Client: Which surface of the target, curli assembly protein CsgC, does this minibinder cover?

The target sequence: MHTMLVKTKDQIWVSYNNQFGHQYLTAHALFERDISGHMIIELVINTQRGSQRTRQKMFVSYRAGYPYSLTQLFFTLQSGEFAQLHISVKGPDGYAVEYHWTPDLAHQIECPRDF

The starting binder: GVTIRVKAIVTNDDDSDDVVGKAKAKAKDDDDDGEVLEAEITIYKNSKKKIFTVIIKIIIIDEDTGEEYEEELTIIIPIPDKKEIELEYKYNKN

Modelled complex:
């Protein structure tokens, strides 16, 4: 099965699309409880030429049960290259949500022969 | 070796000012030819626009041939209370 499945139990997830190596990622959230604090979104892109790490750092306040778009990311990958995404939201009360994502290698990025 | 530079453009469309942020970049000294770049991009929260677009271009120049290579990342951000973007780029020597 080669689908991007939205897991209904996860509080954070990614919608992902690959069009001829152009990567379109949207990070979504639906939190089980109110959460406020610092959010870090870390993207690592590994290409043949090198590696790029970006961290988006922000203060956030999210309501439980309300759907959010956390960020959208656009970049290009060639065959054999890959990306990893890590999202954390940590409040001063110790409550935290963390999420890790990598593309399904059998899904879109590893099929340059289809293009 | 190589020279690594970064350009970052932070825009919104609610007035004539297309740039509402700044980037600072410096090479790390753990490479003898500046093959690691770090940058910090700060978005100023003085705009009524709800969405910011950040375009980061990493430019790599081969010092022996003069050839230029570019990698681009676009980030679309809903407006938070505070926003900071840190970038690190590490060039593969081999």
């Amino acid at each position: 099965m080669h689908t991007m499945l939205v897991k209904t139990k996860d509080q954070i997830w990614v919608s992902y699309n690959n069009q001829f190596g152009h990567q379109y990622l949207t990070a979504h959230a639906l939190f089980e409880r109110d959460i406020s604090g610092h959010m870090i979104i870390e993207l690592v892109i590994n290409t043949q030429r090198g590696s790029q790490r970006t961290r988006q750092k922000m203060f956030v306040s999210y309501r439980a049960g309300y759907p959010y778009s956390l960020t959208q990311l656009f970049f290009t990958l060639q065959s054999g290259e890959f990306a990893q995404l890590h999202i954390s939201v940590k409040g001063p009360d110790g409550y935290a949500v963390e999420y890790h994502w990598t593309p399904d290698l059998a899904h879109q990025i590893e099929c340059p022969r289809d293009f | 070796g190589v020279t690594i530079r970064v350009k970052a453009i932070v825009t919104n469309d609610d007035d004539s000012d297309d740039v509402v942020g700044k980037a600072k970049a410096k090479a790390k000294d753990d490479d003898d030819d500046g093959e690691v770049l770090e940058a910090e991009i700060t978005i100023y929260k003085n705009s009524k626009k709800k969405i910011f677009t950040v375009i980061i271009k990493i430019i790599i120049i081969d010092e022996d041939t003069g050839e230029e290579y570019e990698e681009e990342l676009t980030i679309i951000i809903p407006i938070p209370d505070k926003k900071e973007i840190e970038l690190e780029y590490k060039y593969n020597k081999n």

Consultant: It covers two exposed strand edges and the side chains between them. Binder strand 5 pairs with the target backbone at Q72 and F74, while strand 6 runs along target R49 to K57. Nothing here is measured: structures and binding effects alike are computed predictions. Each mutant is compared with the running best, initially the starting binder.

Client: How does T74M with E88D look for binding?

Consultant: Unremarkable, with predicted binding about unchanged. On strand 5, methionine rests against target F74 as threonine does. On strand 6, the shorter aspartate keeps the backbone bond to target R53 but loses the salt bridge, which suggests that bridge is dispensable.

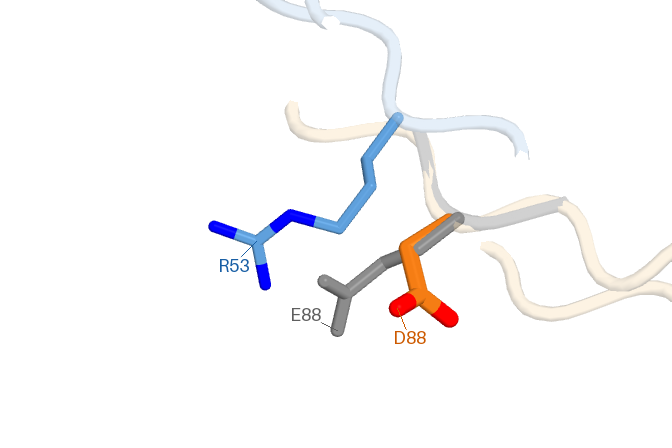
E88D beside target R53, with the old side chain gray, the new one orange and target residues blue. Only one of the repeated predictions is pictured each time, with dashes for its possible hydrogen bonds; the discussion ignores those that don't recur across predictions.

Client: Could you say whether E84Y with I85K is favourable?

Consultant: No, it is predicted to be strongly unfavourable. At the start of strand 6, Y84 meets target Q56 and M58 but loses the backbone bond to K57. K85 gives up isoleucine's packing against target Q56, and the binder shifts. A charge may suit position 85 poorly, though either replacement could be responsible.

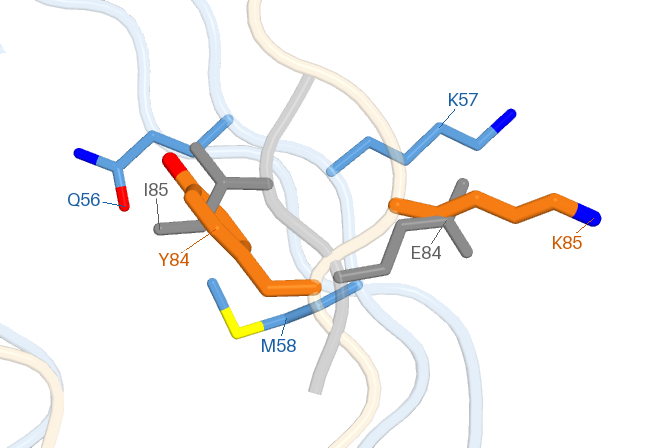
E84Y and I85K near target Q56, K57 and M58, with the old binder laid onto the new pose.

Client: Assume I85M and Y89L are introduced. Is binding predicted to drop?

Consultant: Yes, it is predicted to drop. M85 reaches target M58 as well as Q56, but farther along strand 6, L89 holds only Q52 where tyrosine spans target G50, S51 and Q52. Losing that broad ring may outweigh methionine's extra reach.

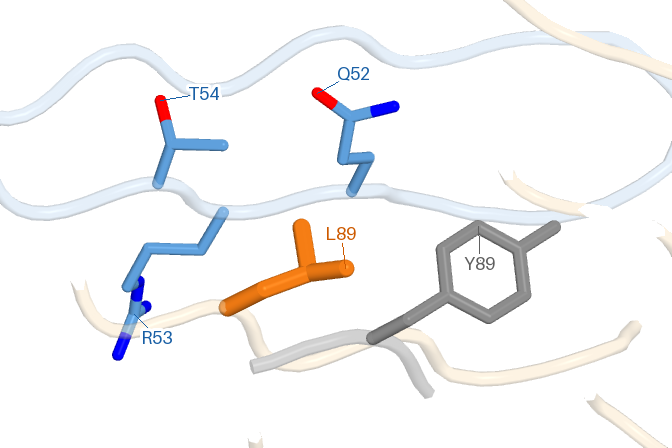
Y89L near target Q52, R53 and T54, with the old binder laid onto the new pose.

Client: Would the E84Q, Y91D mutant hurt the binder's grip?

Consultant: Yes, it would weaken predicted binding. Q84 preserves the backbone bond to target K57. Late in strand 6, however, D91 only grazes target R49, which tyrosine lies against. A short acid seems a poor substitute for the ring, even beside arginine.

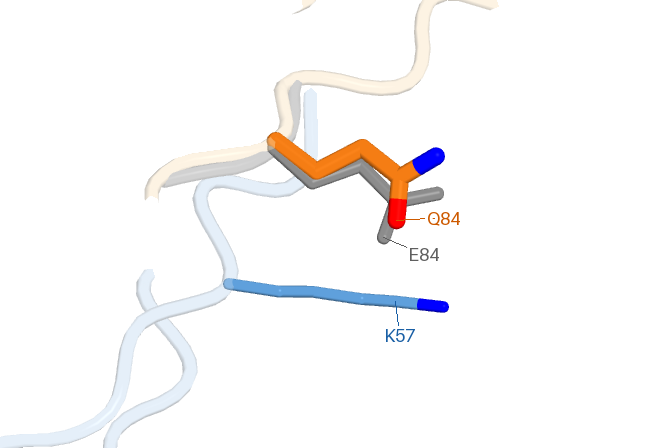
E84Q beside target K57.

Client: How do L87Y and E88R look?

Consultant: Poor; predicted binding deteriorates. In the middle of strand 6, Y87 gains a hydrogen bond to target Q52 but loses leucine's contact with T54. R88 keeps its backbone pairing while putting a like charge where there was a salt bridge to target R53. Either could contribute.

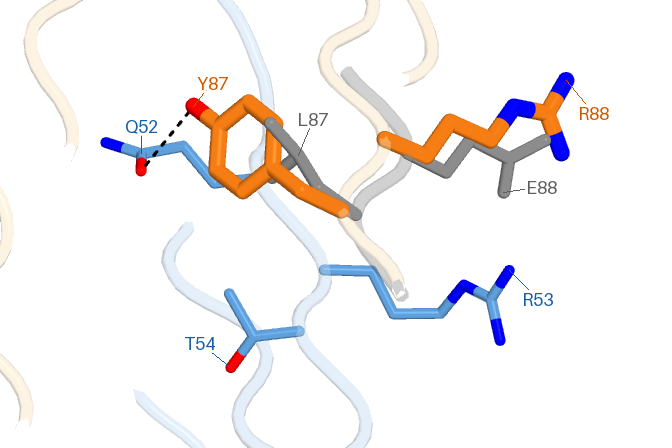
L87Y and E88R beside target Q52, R53 and T54.

Client: Is D81N with E86V a favourable change?

Consultant: It is predicted to be neutral. Binder loop position 81 has no steady target contact either way. On strand 6, V86 loses the salt bridges to target R55 and K57 but retains the backbone bond to R55, apparently the more important interaction.

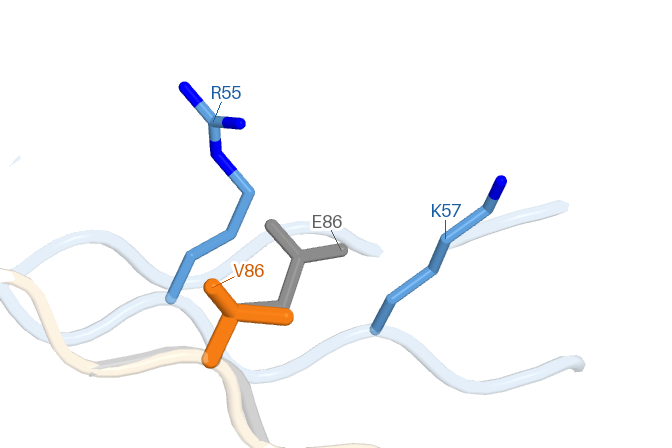
E86V beside target R55 and K57.

Client: Suppose L87F and Y91R go in. Does predicted binding fall?

Consultant: Yes, sharply. F87 touches target Q52 and T54 just as leucine does, whereas R91 loses tyrosine's packing against target R49. Bringing two arginines together is a plausible cause, though the added bulk at 87 cannot be excluded.

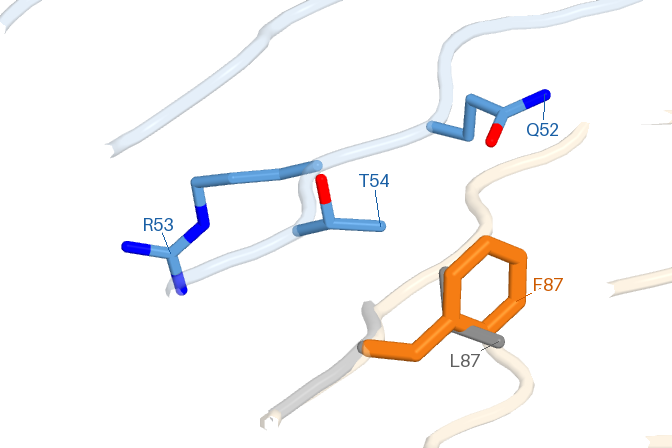
L87F beside target Q52, R53 and T54.

Client: Would I75A with Y91R loosen the grip?

Consultant: Yes, modelled binding is far weaker. On strand 5, alanine is too small to maintain isoleucine's hydrophobic contact with target L73, and R91 again only brushes target R49. Both mutants containing Y91R fare badly, which casts suspicion on it without isolating it.

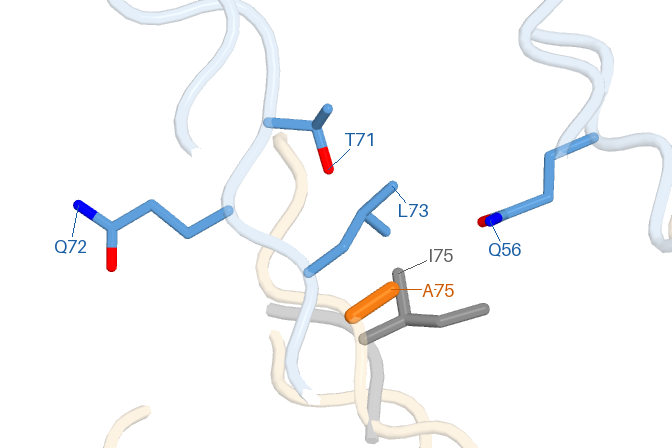
I75A among target Q56, T71, Q72 and L73.

Client: What is the outlook for Y69F with E86Y?

Consultant: Predicted binding is essentially unchanged. F69 on strand 5 still leans on target R49, so the hydroxyl seems unnecessary. Y86 forfeits the salt bridges but stays paired with the backbone of target R55.

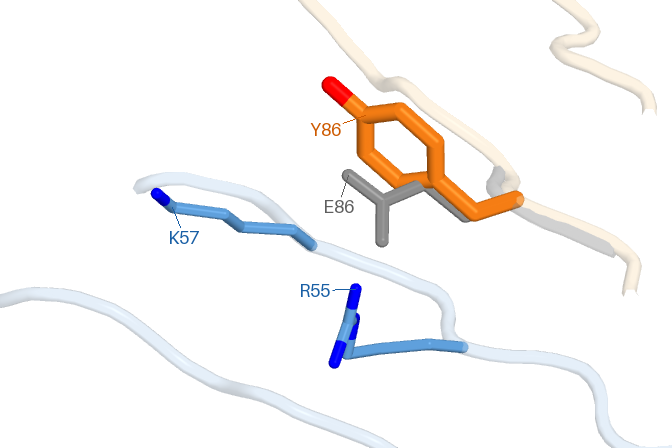
E86Y beside target R55 and K57.

Client: Could you say whether K82I with E86Y helps?

Consultant: It is predicted to be neither helpful nor harmful. Binder loop residue 82 only skims target K57 and M58, whether lysine or isoleucine. Y86 lies against target R55 and keeps its backbone bond, again suggesting that the acid is optional.

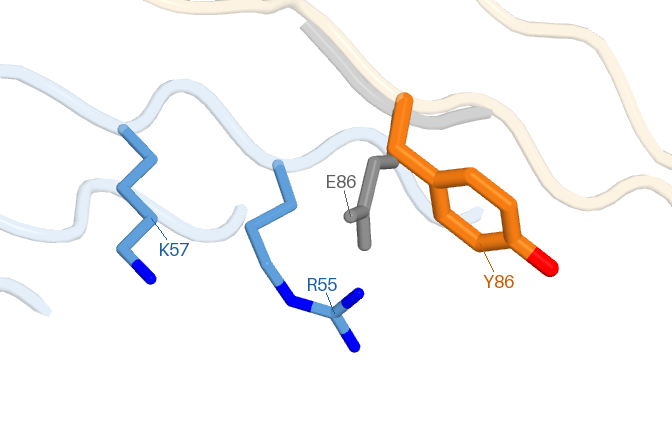
E86Y in this mutant, with target R55 and K57.

Client: Assume I75H and I76L are made. Is a drop expected?

Consultant: Yes, binding is expected to drop. H75 keeps target L73, reaches T54 and hydrogen-bonds to Q56. Its strand 5 neighbour L76 loses contact with target F74 and a backbone bond to T71, while binder E84 unpairs from target K57. The new polar contact apparently fails to offset these losses.

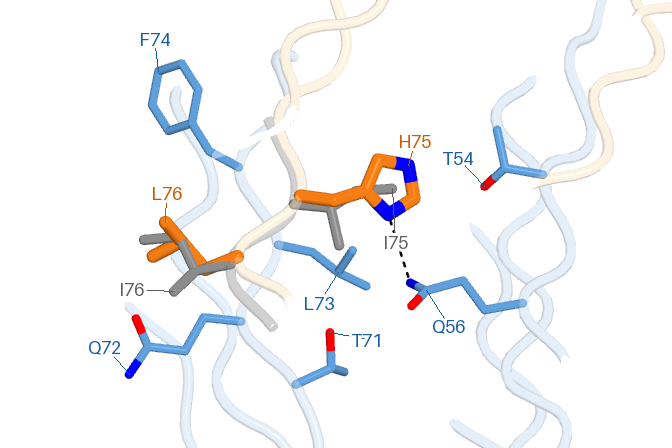
I75H and I76L among target T54, Q56, T71, Q72, L73 and F74.

Client: Would N12D with K90N hurt?

Consultant: No, predicted binding holds steady. Binder position 12 is in a loop with no lasting target contact. On strand 6, N90 makes the same backbone bond to target S51 as lysine, an interaction that needs no particular side chain.

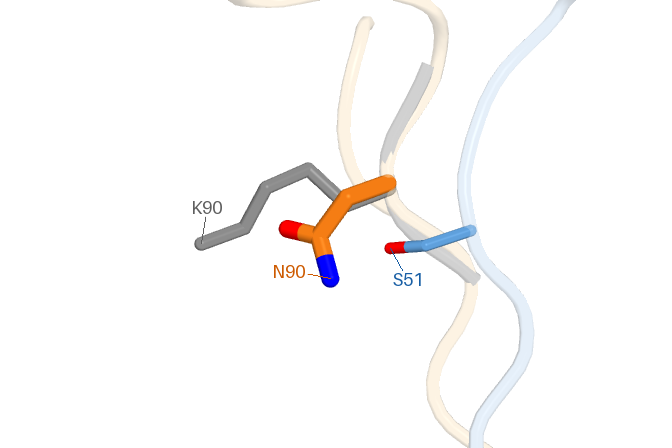
K90N beside target S51.

Client: How does I77Q with Y91F look?

Consultant: Promising: predicted binding improves, and this becomes the running best. On strand 5, isoleucine only grazes target Q56, whereas glutamine hydrogen-bonds to both Q56 and T71. F91 keeps a ring against target R49. Some contacts go, including binder P78 against target L70. An amide matching its polar neighbours is a likely explanation, although the replacements are not tested separately.

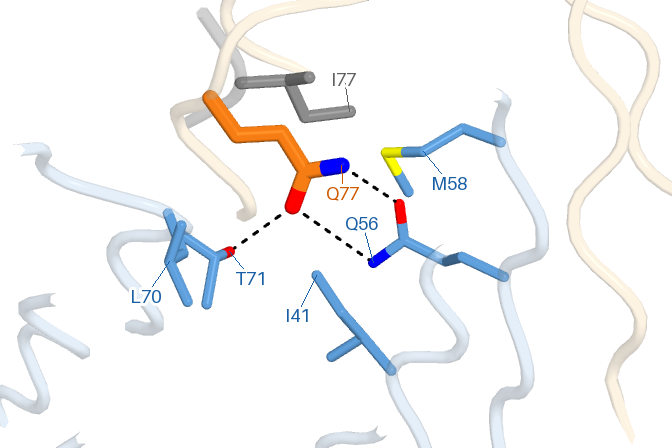
I77Q among target I41, Q56, M58, L70 and T71.

Client: On that background, is D81P with K93L favourable?

Consultant: No, it is predicted to be very unfavourable. Binder position 81 still has no steady contact, and L93 on strand 6 gains only a glancing touch of target R49 and G50. Binder K83 and I85 both lose their packing against target Q56. Proline might constrain the loop, but the direct contacts do not explain so large a loss.

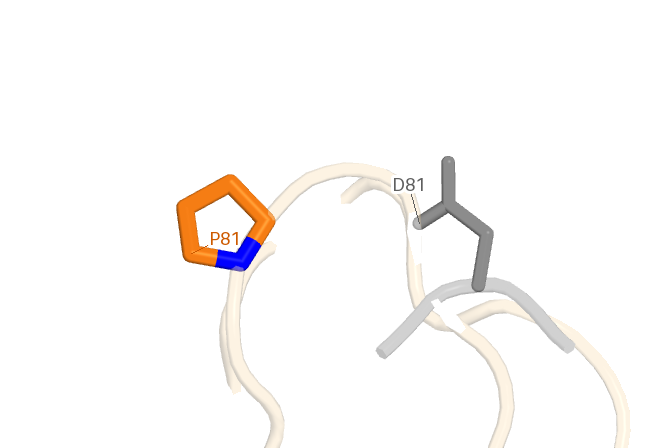
D81P, with the old binder laid onto the new pose and no target residue close enough to draw.

Client: With I60G and L73F, is binding predicted to decline?

Consultant: Yes, it is predicted to decline steeply. Glycine on strand 4 removes a contact with target R49 and may loosen the strand. On strand 5, F73 retains target T54 and F75 but loses L43, so the rigid ring may fit this largely hydrophobic patch less well than leucine.

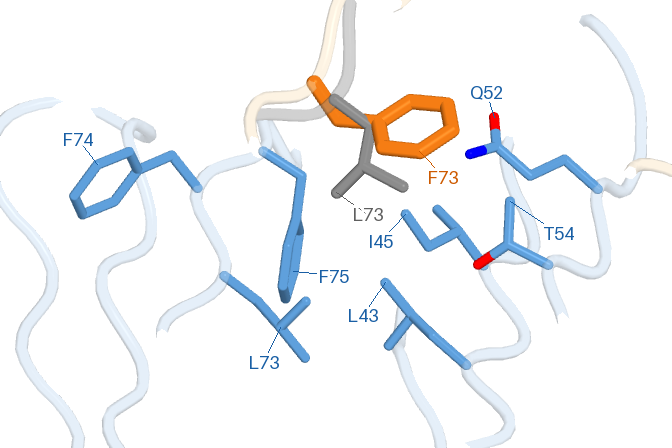
L73F among target L43, I45, Q52, T54, L73, F74 and F75.

Client: Would Y69I with I85Y weaken the grip?

Consultant: No, it would improve predicted binding, and both replacements join the running best. I69 still rests on target R49. Y85 keeps the packing against target Q56, adds a hydrogen bond to it and reaches M58. The binder shifts, and its Q77 exchanges the bond to target Q56 for one to the backbone of L70. Tyrosine's ring and hydroxyl plausibly suit this mixed surface, though the credit belongs to the pair.

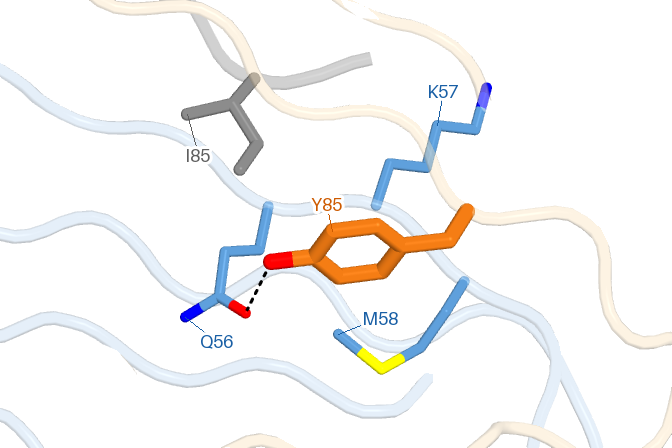
I85Y near target Q56, K57 and M58, with the old binder laid onto the new pose.

Client: How does I76Q with E86D look from there?

Consultant: Very poor; predicted binding deteriorates greatly. Q76 keeps its backbone bond to target Q72 and its contact with F74, but no longer packs against Q72. D86 retains the backbone bond that glutamate now makes to target K57. Binder Y89 and F91 lose contact with target T54 and S51, respectively. Isoleucine's branched shape may support the strand, but these modest changes only partly explain the result.

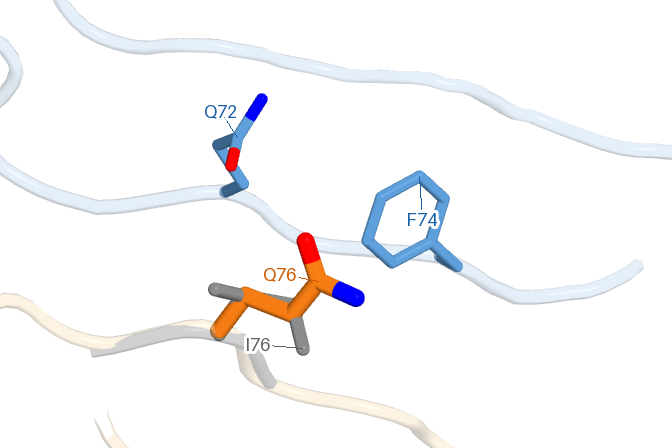
I76Q beside target Q72 and F74.

Client: Which design is best overall?

Consultant: The one carrying Y69I, I77Q, I85Y and Y91F. Its predicted binding is far better than the starting binder's, and its interface is modelled with confidence.

Its sequence: GVTIRVKAIVTNDDDSDDVVGKAKAKAKDDDDDGEVLEAEITIYKNSKKKIFTVIIKIIIIDEDTGEEIEEELTIIQPIPDKKEYELEYKFNKN

Relative to the start, strand 6 pairs two residues farther along the target: binder E86, E88, K90 and N92 now face target K57, R55, R53 and S51. Binder D81 also bonds to the backbone of target F59 and S61.

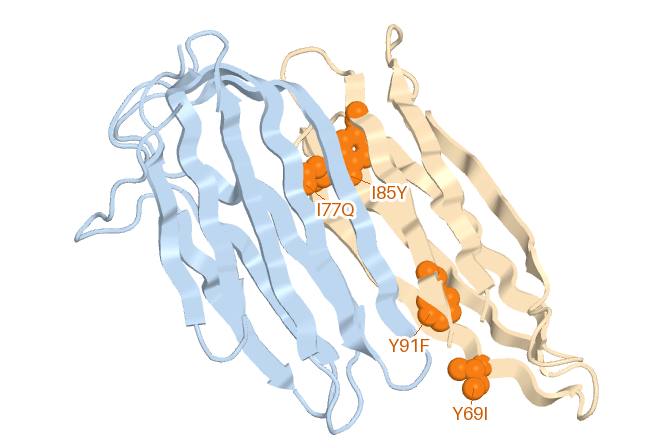
The final complex, with the target pale blue, the binder pale orange and side chains that differ from the start as orange spheres.

Client: What does this target want from a binder?

Consultant: The predictions favour backbone pairing along both strand edges, supported by well-fitted side chains. On binder strand 5, that means leucine at 73 against target L43 and F75, isoleucines at 75 and 76 against target Q72 to F74, and glutamine at 77 near target T71. On strand 6, they favour tyrosine at 85 by target Q56 and M58, and aromatic rings at 89 and 91 over target R49 to T54.

Binder position 69 accepts a ring or a branched hydrophobe. Positions 74, 86, 88 and 90 tolerate some change in the starting pose, where the salt bridges seem to add little, but that tolerance may not survive the shift. The predictions discourage charge at 85 or 91, smaller side chains at 60, 75 or 89, polar ones at 75 or 76, rings at 73 or 87, and proline at 81. Because the replacements come in pairs, each of these preferences remains an inference.